A nanobody against an archaeal arsenate reductase

Our target is an arsenate reductase sequence from Methanomicrobiales: MKQKVLFIGTNNAARTQMAEGYLRARYGDRYEACSAGIAPTALDPLAARMMGEIGVDISKQRAKDLALFDGKEMDYVVVLCAGGVCPMFPWAKETIHVDFPDPGRATGTPDKVMAAYRRSRDAVTAWLDGRFGVK

Our starting binder is a nanobody of 119 residues: QVKLEESGGGLVQAGRSLRLSCAASEHLSSFFSMGWFRQAPGKERESVAVITISSGSTSYADSVKGRFTISRDNAKKTLYLQMNSLKPEDTAVYYCAARQYNSFKFGSWGQGTQVTVSS

This is the structural model for those sequences.
């Protein structure tokens, strides 16, 4: 029986989408991954590109409002948003707060922006391997 | 004091369409997000569709994705739910709700409108 994992961020655009896609792709035999935001926008195409570099296709994922998950029990809720009203998800058995680089705040040349997205992807995926990949 | 009033419900045959309306007492830009929720007899209320007012970003429950469309008309202070390819499983009371800024939860709710889909 798969355990349910919900990744919560602000915009549900980059970090949470990368986390959802990675957990599903690598550990989907044990986990049911989903993600949402308190102020959803849209899937970040750079995040999708960076996940494509490691063989994970997230192009069909969509930003979703956290309200779609009201009343749905989760085994784990992973909160990636900083300083806001997150987390306010009361249907979690365990809530984990984790801080990853926000690639959407990167400025500079295209190469510098892409490097920030890769660092964020690598931080997210490494954390997921350590937390959910062990066994 | 926000008032939300749903209309457009009724009895409809499976495969047909229905459009729900929700009239708000305030300009929609005063809300952070609005949504449609539904409750079938003997079941818990569930989210159907949500729109973030400022961005226009929309979210749908999997059970209605591709069939239902949430939209709004700011000039008319009205939220809509276009429901296409209706199924008997869509039978429920449909509620309009609004979330104010600085709130996690939807705090303003309409009285609901019944939608009944016959096979």
């Amino acid at each position: 029986m798969k355990q349910k994992v919900l990744f919560i961020g602000t915009n549900n655009a980059a970090r949470t989408q990368m986390a959802e896609g990675y957990l599903r792709a690598r550990y989907g035999d044990r986990y049911e991954a989903c993600s949402a935001g308190i102020a959803p926008t849209a899937l970040d195409p750079l995040a999708a590109r960076m996940m494509g570099e490691i063989g994970v296709d997230i192009s069909k994922q969509r930003a979703k409002d956290l309200a779609l998950f009201d009343g749905k029990e989760m085994d784990y809720v992973v909160v990636l948003c900083a300083g806001g009203v997150c987390p306010m998800f009361p249907w979690a058995k365990e809530t984990i707060h984790v801080d990853f680089p926000d690639p959407g705040r990167a400025t500079g040349t295209p190469d510098k922006v892409m490097a920030a997205y890769r660092r964020s992807r690598d931080a997210v995926t490494a954390w997921l391997d350590g937390r959910f990949g062990v066994k | 004091q926000v008032k939300l009033e749903e209309s457009g419900g009724g009895l409809v045959q499976a495969g047909r369409s229905l459009r729900l309306s929700c009239a708000a007492s305030e300009h929609l830009s005063s809300f952070f997000s609005m949504g449609w929720f539904r409750q079938a007899p003997g079941k818990e209320r569930e989210s159907v569709a949500v729109i973030t007012i400022s961005s226009g970003s929309t979210s749908y429950a999997d059970s209605v994705k591709g069939r239902f469309t949430i939209s709004r008309d700011n000039a008319k202070k009205t939220l809509y739910l276009q429901m296409n390819s209706l199924k008997p499983e869509d039978t429920a009371v449909y509620y309009c709700a609004a979330r104010q800024y600085n709130s996690f939860k939807f705090g303003s709710w309409g009285q609901g409108t019944q939608v009944t889909v016959s096979s």

Residues are numbered sequentially along each chain, with no antibody numbering scheme. Every structure and binding effect we discuss is a model's prediction, and none is an experimental finding.

The site centres on two stretches of the target. One is a loop from Ile38 to Thr41. The other runs from Lys64 and the acidic Asp65 into a helical segment holding Ala67 and Leu68. The nanobody meets them with all three CDR loops and part of its framework. Each round makes one substitution in the parent sequence, meaning the best design so far, and is judged against that parent.

Round 1. Once Ser59→Asn is in the sequence, predicted affinity is much lower. In the parent, this CDR2 serine hydrogen-bonds to the backbone of the target's Asp65 and rests against Lys64, Asp65 and Leu68. With asparagine, the model cannot place the binder reliably. An amide can make hydrogen bonds too, but it is bulkier than a hydroxyl and may not fit so close to the target's main chain. We keep serine.

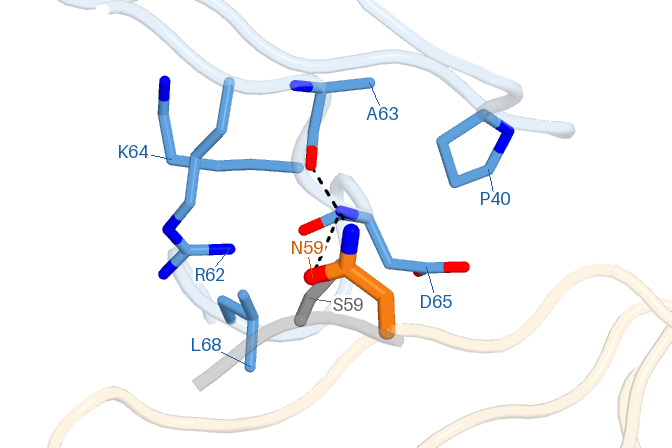
Ser59→Asn near the target's Lys64, Asp65 and Leu68, with the old side chain in gray, the new one in orange and target residues in blue. These views use one predicted model apiece and draw its polar contacts as dashes; the text goes by what most predictions agree on, which may be fewer bonds.

Round 2. Once Phe104→Trp is introduced, the modelled interaction stays about the same. The phenylalanine, in CDR3, only grazes the target's Leu66, Asp70 and Met88, while the larger indole lies against Pro87 and Met88. The closer contact brings no clear benefit, so the parent sequence stands.

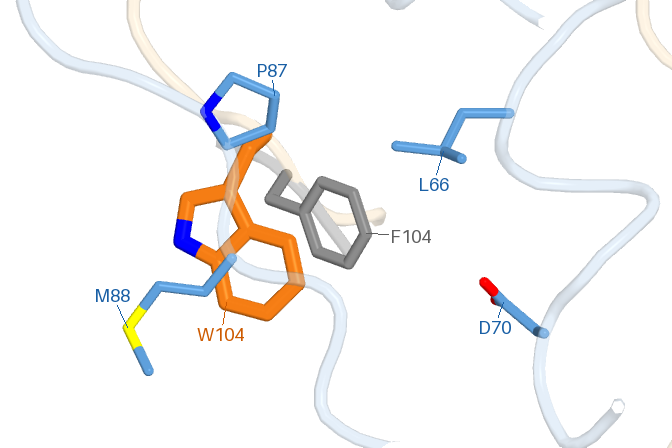
Phe104→Trp with the target's Leu66, Asp70, Pro87 and Met88.

Round 3. Here is the binder carrying Arg99→Lys, which is predicted to fall far short of the parent. This CDR3 arginine forms a salt bridge with the target's Asp65 and a hydrogen bond to the backbone of Ile38, linking the two halves of the site. Lysine keeps the charge, yet yields no dependable complex. Presumably its single amino group cannot serve both partners as the broad guanidinium does. Arginine stays.

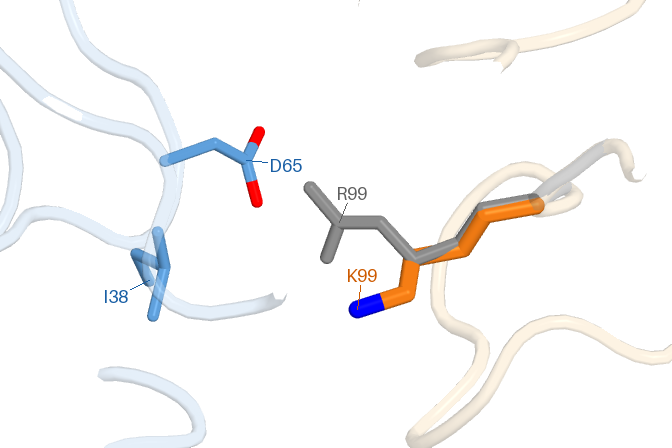
Arg99→Lys laid onto the parent's pose, with the target's Ile38 and Asp65.

Round 4. With Phe106→Tyr in place, the prediction is that the binder holds the target less well. The CDR3 phenylalanine sits against the target's Ala67, and with tyrosine the binding mode becomes uncertain. The only addition is a hydroxyl, which may be hard to accommodate or to satisfy at a nonpolar contact. We leave this substitution behind.

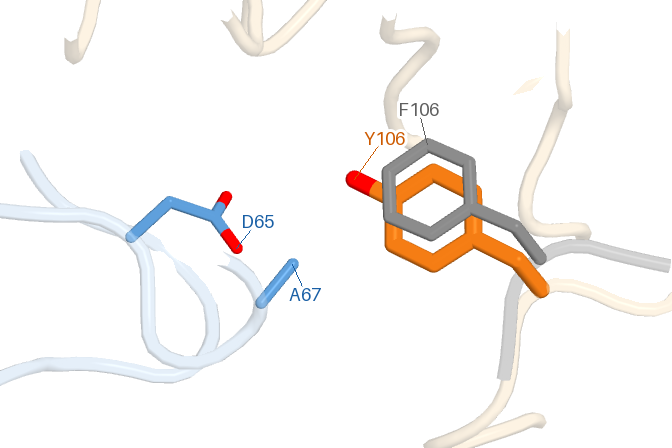
Phe106→Tyr beside the target's Asp65 and Ala67.

Round 5. As a variant of the parent, Ser33→Arg is a much weaker predicted binder. Ser33, in CDR1, just brushes the target's Asp65. An arginine near that carboxylate might offer a salt bridge, but the model finds no convincing arrangement. The long side chain probably lacks room, and the binder's Arg99 already pairs with that charge. Serine remains.

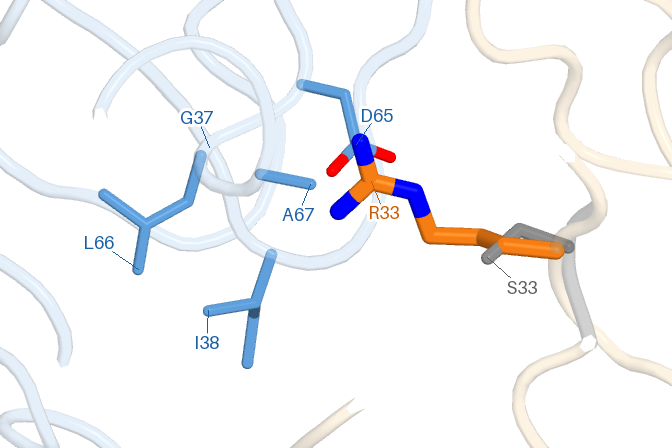
Ser33→Arg laid onto the parent's pose, near the target's Ile38, Asp65 and Ala67.

Round 6. Once Phe32→Ile is in the sequence, computed affinity is much higher. The CDR1 phenylalanine lies against the target's Ile38 and Ala39, whereas isoleucine keeps only Ala39. Notice what happens in CDR2. The binder's Thr52 now packs against Ala39, and Ser55 gains a hydrogen bond to the Pro40 backbone and a contact with Thr41. Meanwhile Ser57 gives up its bond to Pro40, and Ser59 leaves Lys64. A reasonable reading is that removing the bulky ring lets CDR2 settle better against the target loop. This becomes the parent sequence.

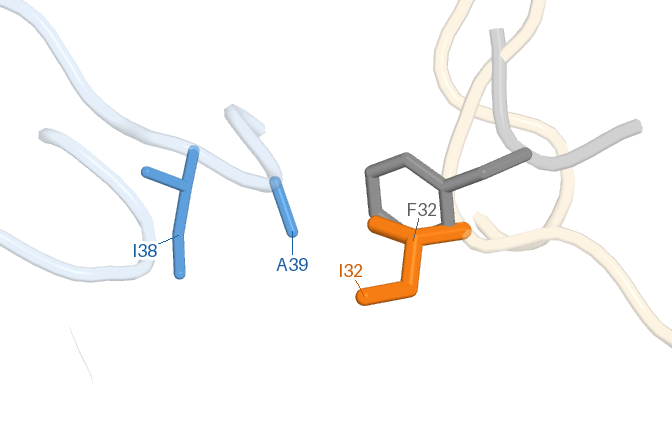
Phe32→Ile beside the target's Ile38 and Ala39.

Round 7. Once Ser57→Val is introduced, the predicted interaction weakens. This CDR2 serine touches the target's Thr41 and hydrogen-bonds to its backbone. Valine packs against Pro40 and Thr41, and the binder's Ser59 regains Lys64, but the hydrogen bond is gone. Extra packing apparently does not make up for leaving a backbone group without its partner. We keep Ser57.

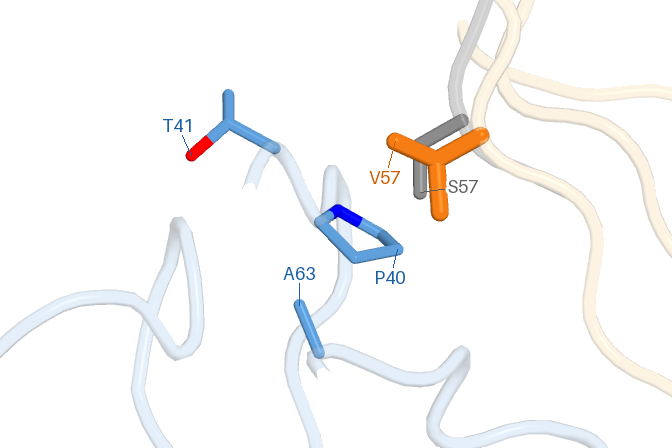
Ser57→Val with the target's Pro40, Thr41 and Ala63.

Round 8. Next comes the binder carrying Thr52→Arg, which the model puts far behind the parent. The CDR2 threonine nestles against the target's Ala39 and hydrogen-bonds to the Pro40 backbone. Arginine leaves us without a trustworthy pose, likely because a long, charged side chain cannot occupy that close fit. Threonine stays.

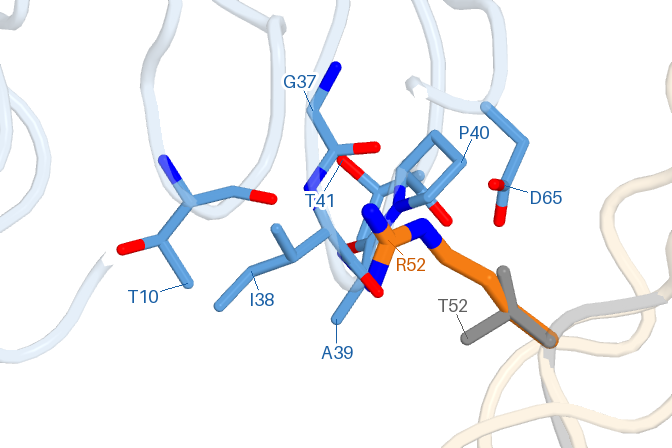
Thr52→Arg laid onto the parent's pose, near the target's Ile38, Ala39, Pro40 and Asp65.

Round 9. With Asn102→Leu in place, the binder is expected to grip the target better. The asparagine, in CDR3, has no lasting contact with the target. Leucine reaches the target's Ile38, pairing one aliphatic side chain with another, and the binder's Phe104 picks up a contact with Trp91. Burying more nonpolar surface is the likely source of the gain. We carry Leu102 forward alongside Ile32.

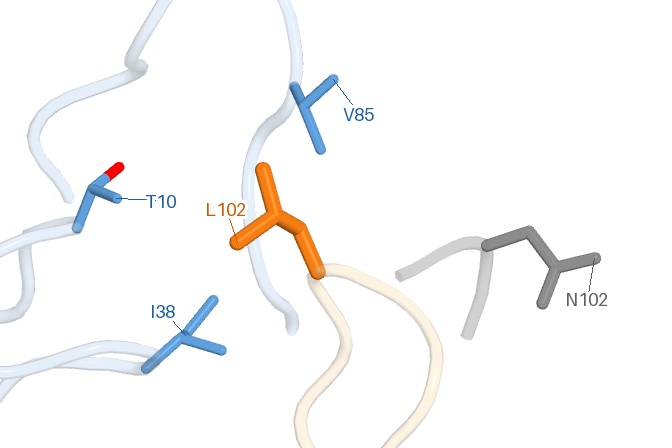
Asn102→Leu with the earlier binder laid onto the variant's pose, near the target's Thr10, Ile38 and Val85.

Round 10. As a variant of this parent, Ser33→His is predicted to bind far more weakly. The serine lightly touches the target's Ile38 and Asp65, and with histidine no reliable complex emerges. Both a ring and a long charged chain have now fared badly here, which points to lack of space. A residue can make little contact and still need to be small. We retain Ser33.

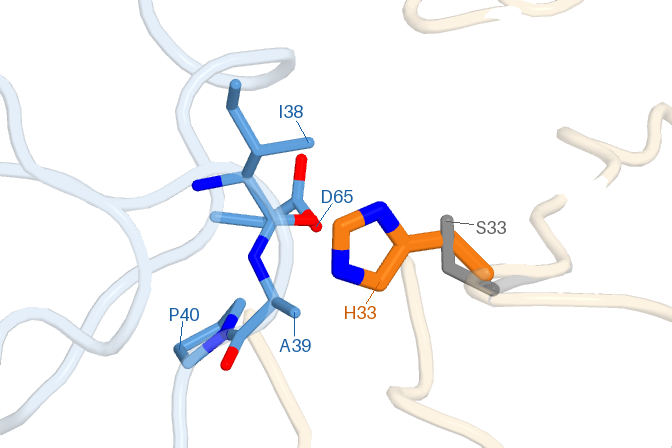
Ser33→His laid onto the parent's pose, with the target's Ile38, Ala39, Pro40 and Asp65.

Round 11. Once Phe104→Trp is in the sequence, now alongside Ile32 and Leu102, predicted affinity is higher. In this parent, phenylalanine packs against the target's Leu66, Asp70, Pro90 and Trp91. Tryptophan keeps Pro90 and Trp91 and exchanges the others for Met88, a nonpolar patch that should suit a broad indole. The same substitution made no clear difference in round 2, when residue 104 was not packed against Pro90 or Trp91. The intervening substitutions seem to have positioned it more usefully. Trp104 joins the parent sequence.

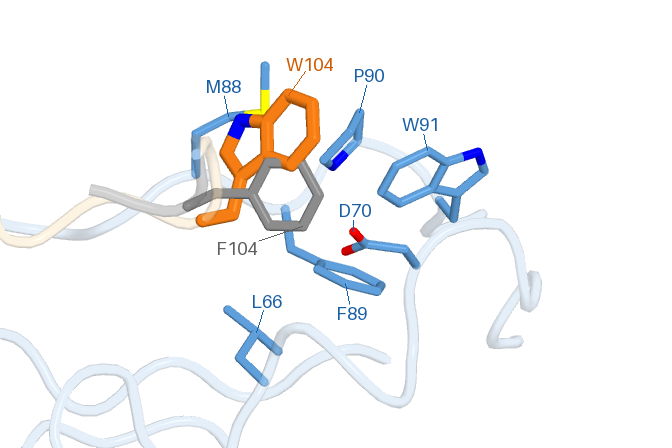
Phe104→Trp among the target's Leu66, Asp70, Met88, Pro90 and Trp91.

Round 12. Once Thr52→His is introduced, the computed interaction weakens. Like threonine, histidine contacts the target's Ala39 and hydrogen-bonds to the Pro40 backbone, and it also packs against Pro40. The contacts alone do not explain the loss. Together with round 8, it suggests that larger side chains sit less comfortably here, so we keep threonine.

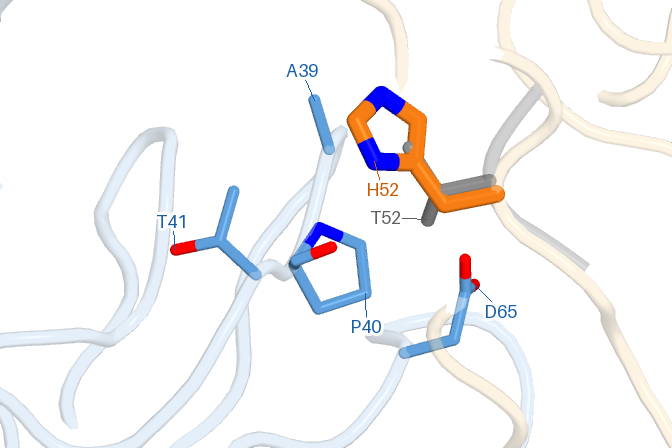
Thr52→His with the target's Ala39, Pro40, Thr41 and Asp65.

Round 13. Now take the binder carrying Ser59→Arg, which is predicted to underperform the parent by a wide margin. Serine still bonds to the backbone of the target's Asp65 and packs against Asp65 and Leu68. With arginine, the model loses confidence in the pose. As with asparagine, crowding seems likely, and the nearby negative charge does not rescue it. The parent is unchanged.

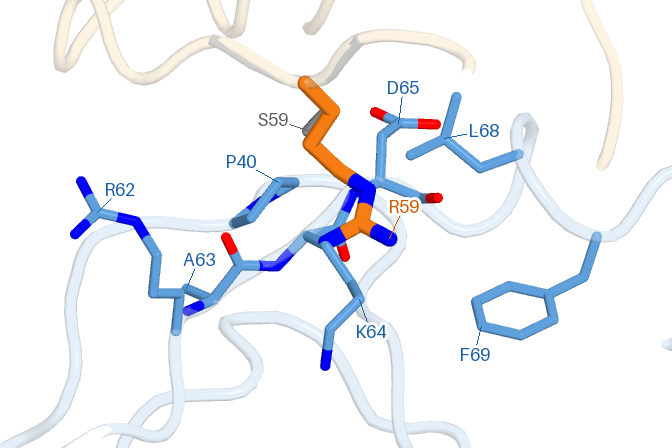
Ser59→Arg laid onto the parent's pose, near the target's Lys64, Asp65 and Leu68.

Round 14. With Ser59→Gly in place, the binder is expected to hold the target less well. Glycine loses the hydrogen bond and the packing at the target's Asp65, and only skims Leu68. Farther away, the binder's framework Phe37 loses its contact with Ala67, and Thr52 loses its bond to Pro40. Being small is evidently not enough, and the serine hydroxyl appears to help seat the wider interface. We keep it.

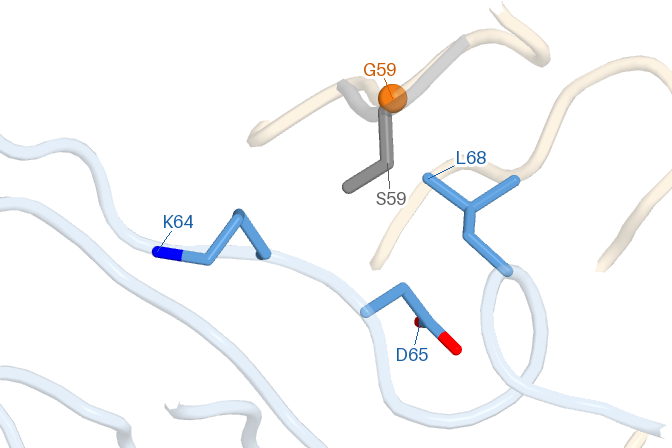
Ser59→Gly with the target's Lys64, Asp65 and Leu68.

Round 15. As a variant of the parent, Ser59→Glu is a far weaker binder in the model. Serine's contacts with the target's Asp65 and Leu68 give way to an uncertain pose. Repulsion from Asp65 may contribute, but neutral, positive and negative replacements have all cost heavily when larger than serine, so size is the likelier common cause. Serine stays.

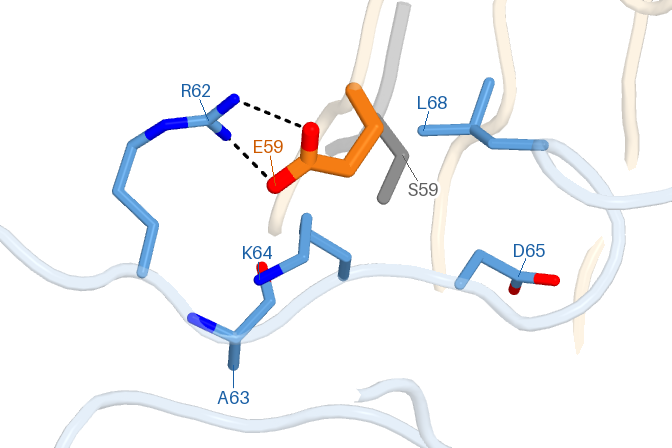
Ser59→Glu laid onto the parent's pose, beside the target's Lys64, Asp65 and Leu68.

Round 16. Once Ser57→Gly is in the sequence, predicted affinity is lower. The serine's hydrogen bond and packing at the target's Thr41 disappear, and glycine makes no sustained contact in their place. The binder's Ser55 also loses touch with Thr41. Valine and glycine differ in size but both lack the hydroxyl, which suggests that the hydrogen bond is what counts. We retain Ser57.

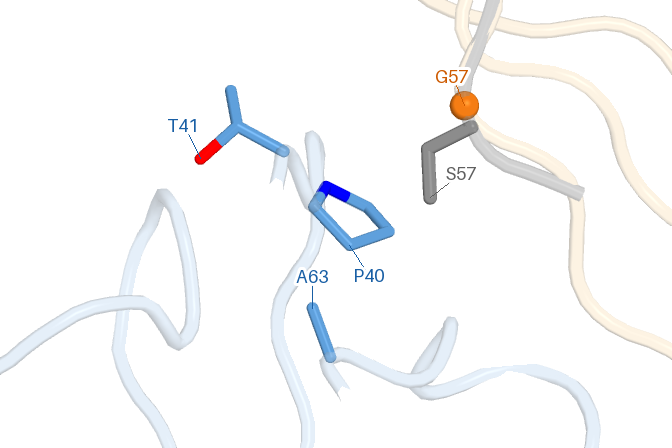
Ser57→Gly near the target's Pro40, Thr41 and Ala63.

Round 17. Once Ile32→Val is introduced, the modelled interaction is essentially unaltered. Isoleucine packs against the target's Ala39, while the shorter valine only grazes Ile38 and Ala39. That fits the idea that the gain in round 6 comes more from shedding the phenyl ring than from isoleucine's own contact. With no clear advantage to valine, we keep Ile32.

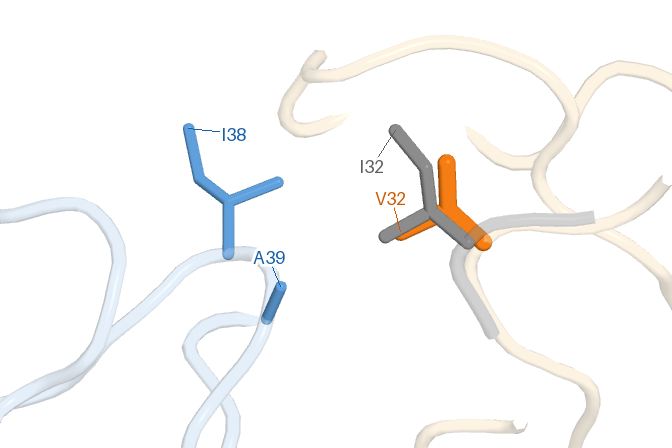
Ile32→Val beside the target's Ile38 and Ala39.

The best design overall is the one from round 11, carrying Phe32→Ile, Asn102→Leu and Phe104→Trp. It is predicted to bind far better than the starting nanobody, and its interface is modelled with confidence.

Here is its sequence: QVKLEESGGGLVQAGRSLRLSCAASEHLSSFISMGWFRQAPGKERESVAVITISSGSTSYADSVKGRFTISRDNAKKTLYLQMNSLKPEDTAVYYCAARQYLSWKFGSWGQGTQVTVSS

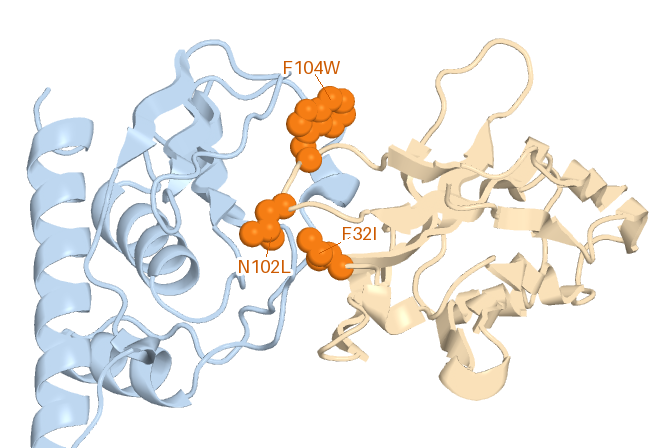
The whole final complex, with the target in pale blue, the binder in pale orange and the side chains that differ from the start as orange spheres.

So what does this target want from a binder? At the centre, the predictions favor arginine at binder position 99, joining the target's Asp65 to the Ile38 backbone. Along CDR2 they favor small hydroxyl side chains that meet the target's main chain: Thr52 at Pro40, Ser57 at Thr41 and Ser59 at Asp65. The binder's Ser55 and framework Ser47 make similar bonds to Pro40 and Ala67, though neither is varied here.

Around that polar network, the predictions favor nonpolar side chains of the appropriate size. That means isoleucine or valine at binder position 32 beside the target's Ala39, leucine at 102 against Ile38, and phenylalanine at 106 against Ala67. Tryptophan at 104 is favored against Met88, Pro90 and Trp91, with its benefit appearing in the design that already has Ile32 and Leu102.

They disfavor phenylalanine at binder position 32, larger side chains at 33, 52 and 59, and removal of the hydroxyl at 57 or 59. Even the conservative choices of lysine at 99 and tyrosine at 106 are predicted to weaken binding.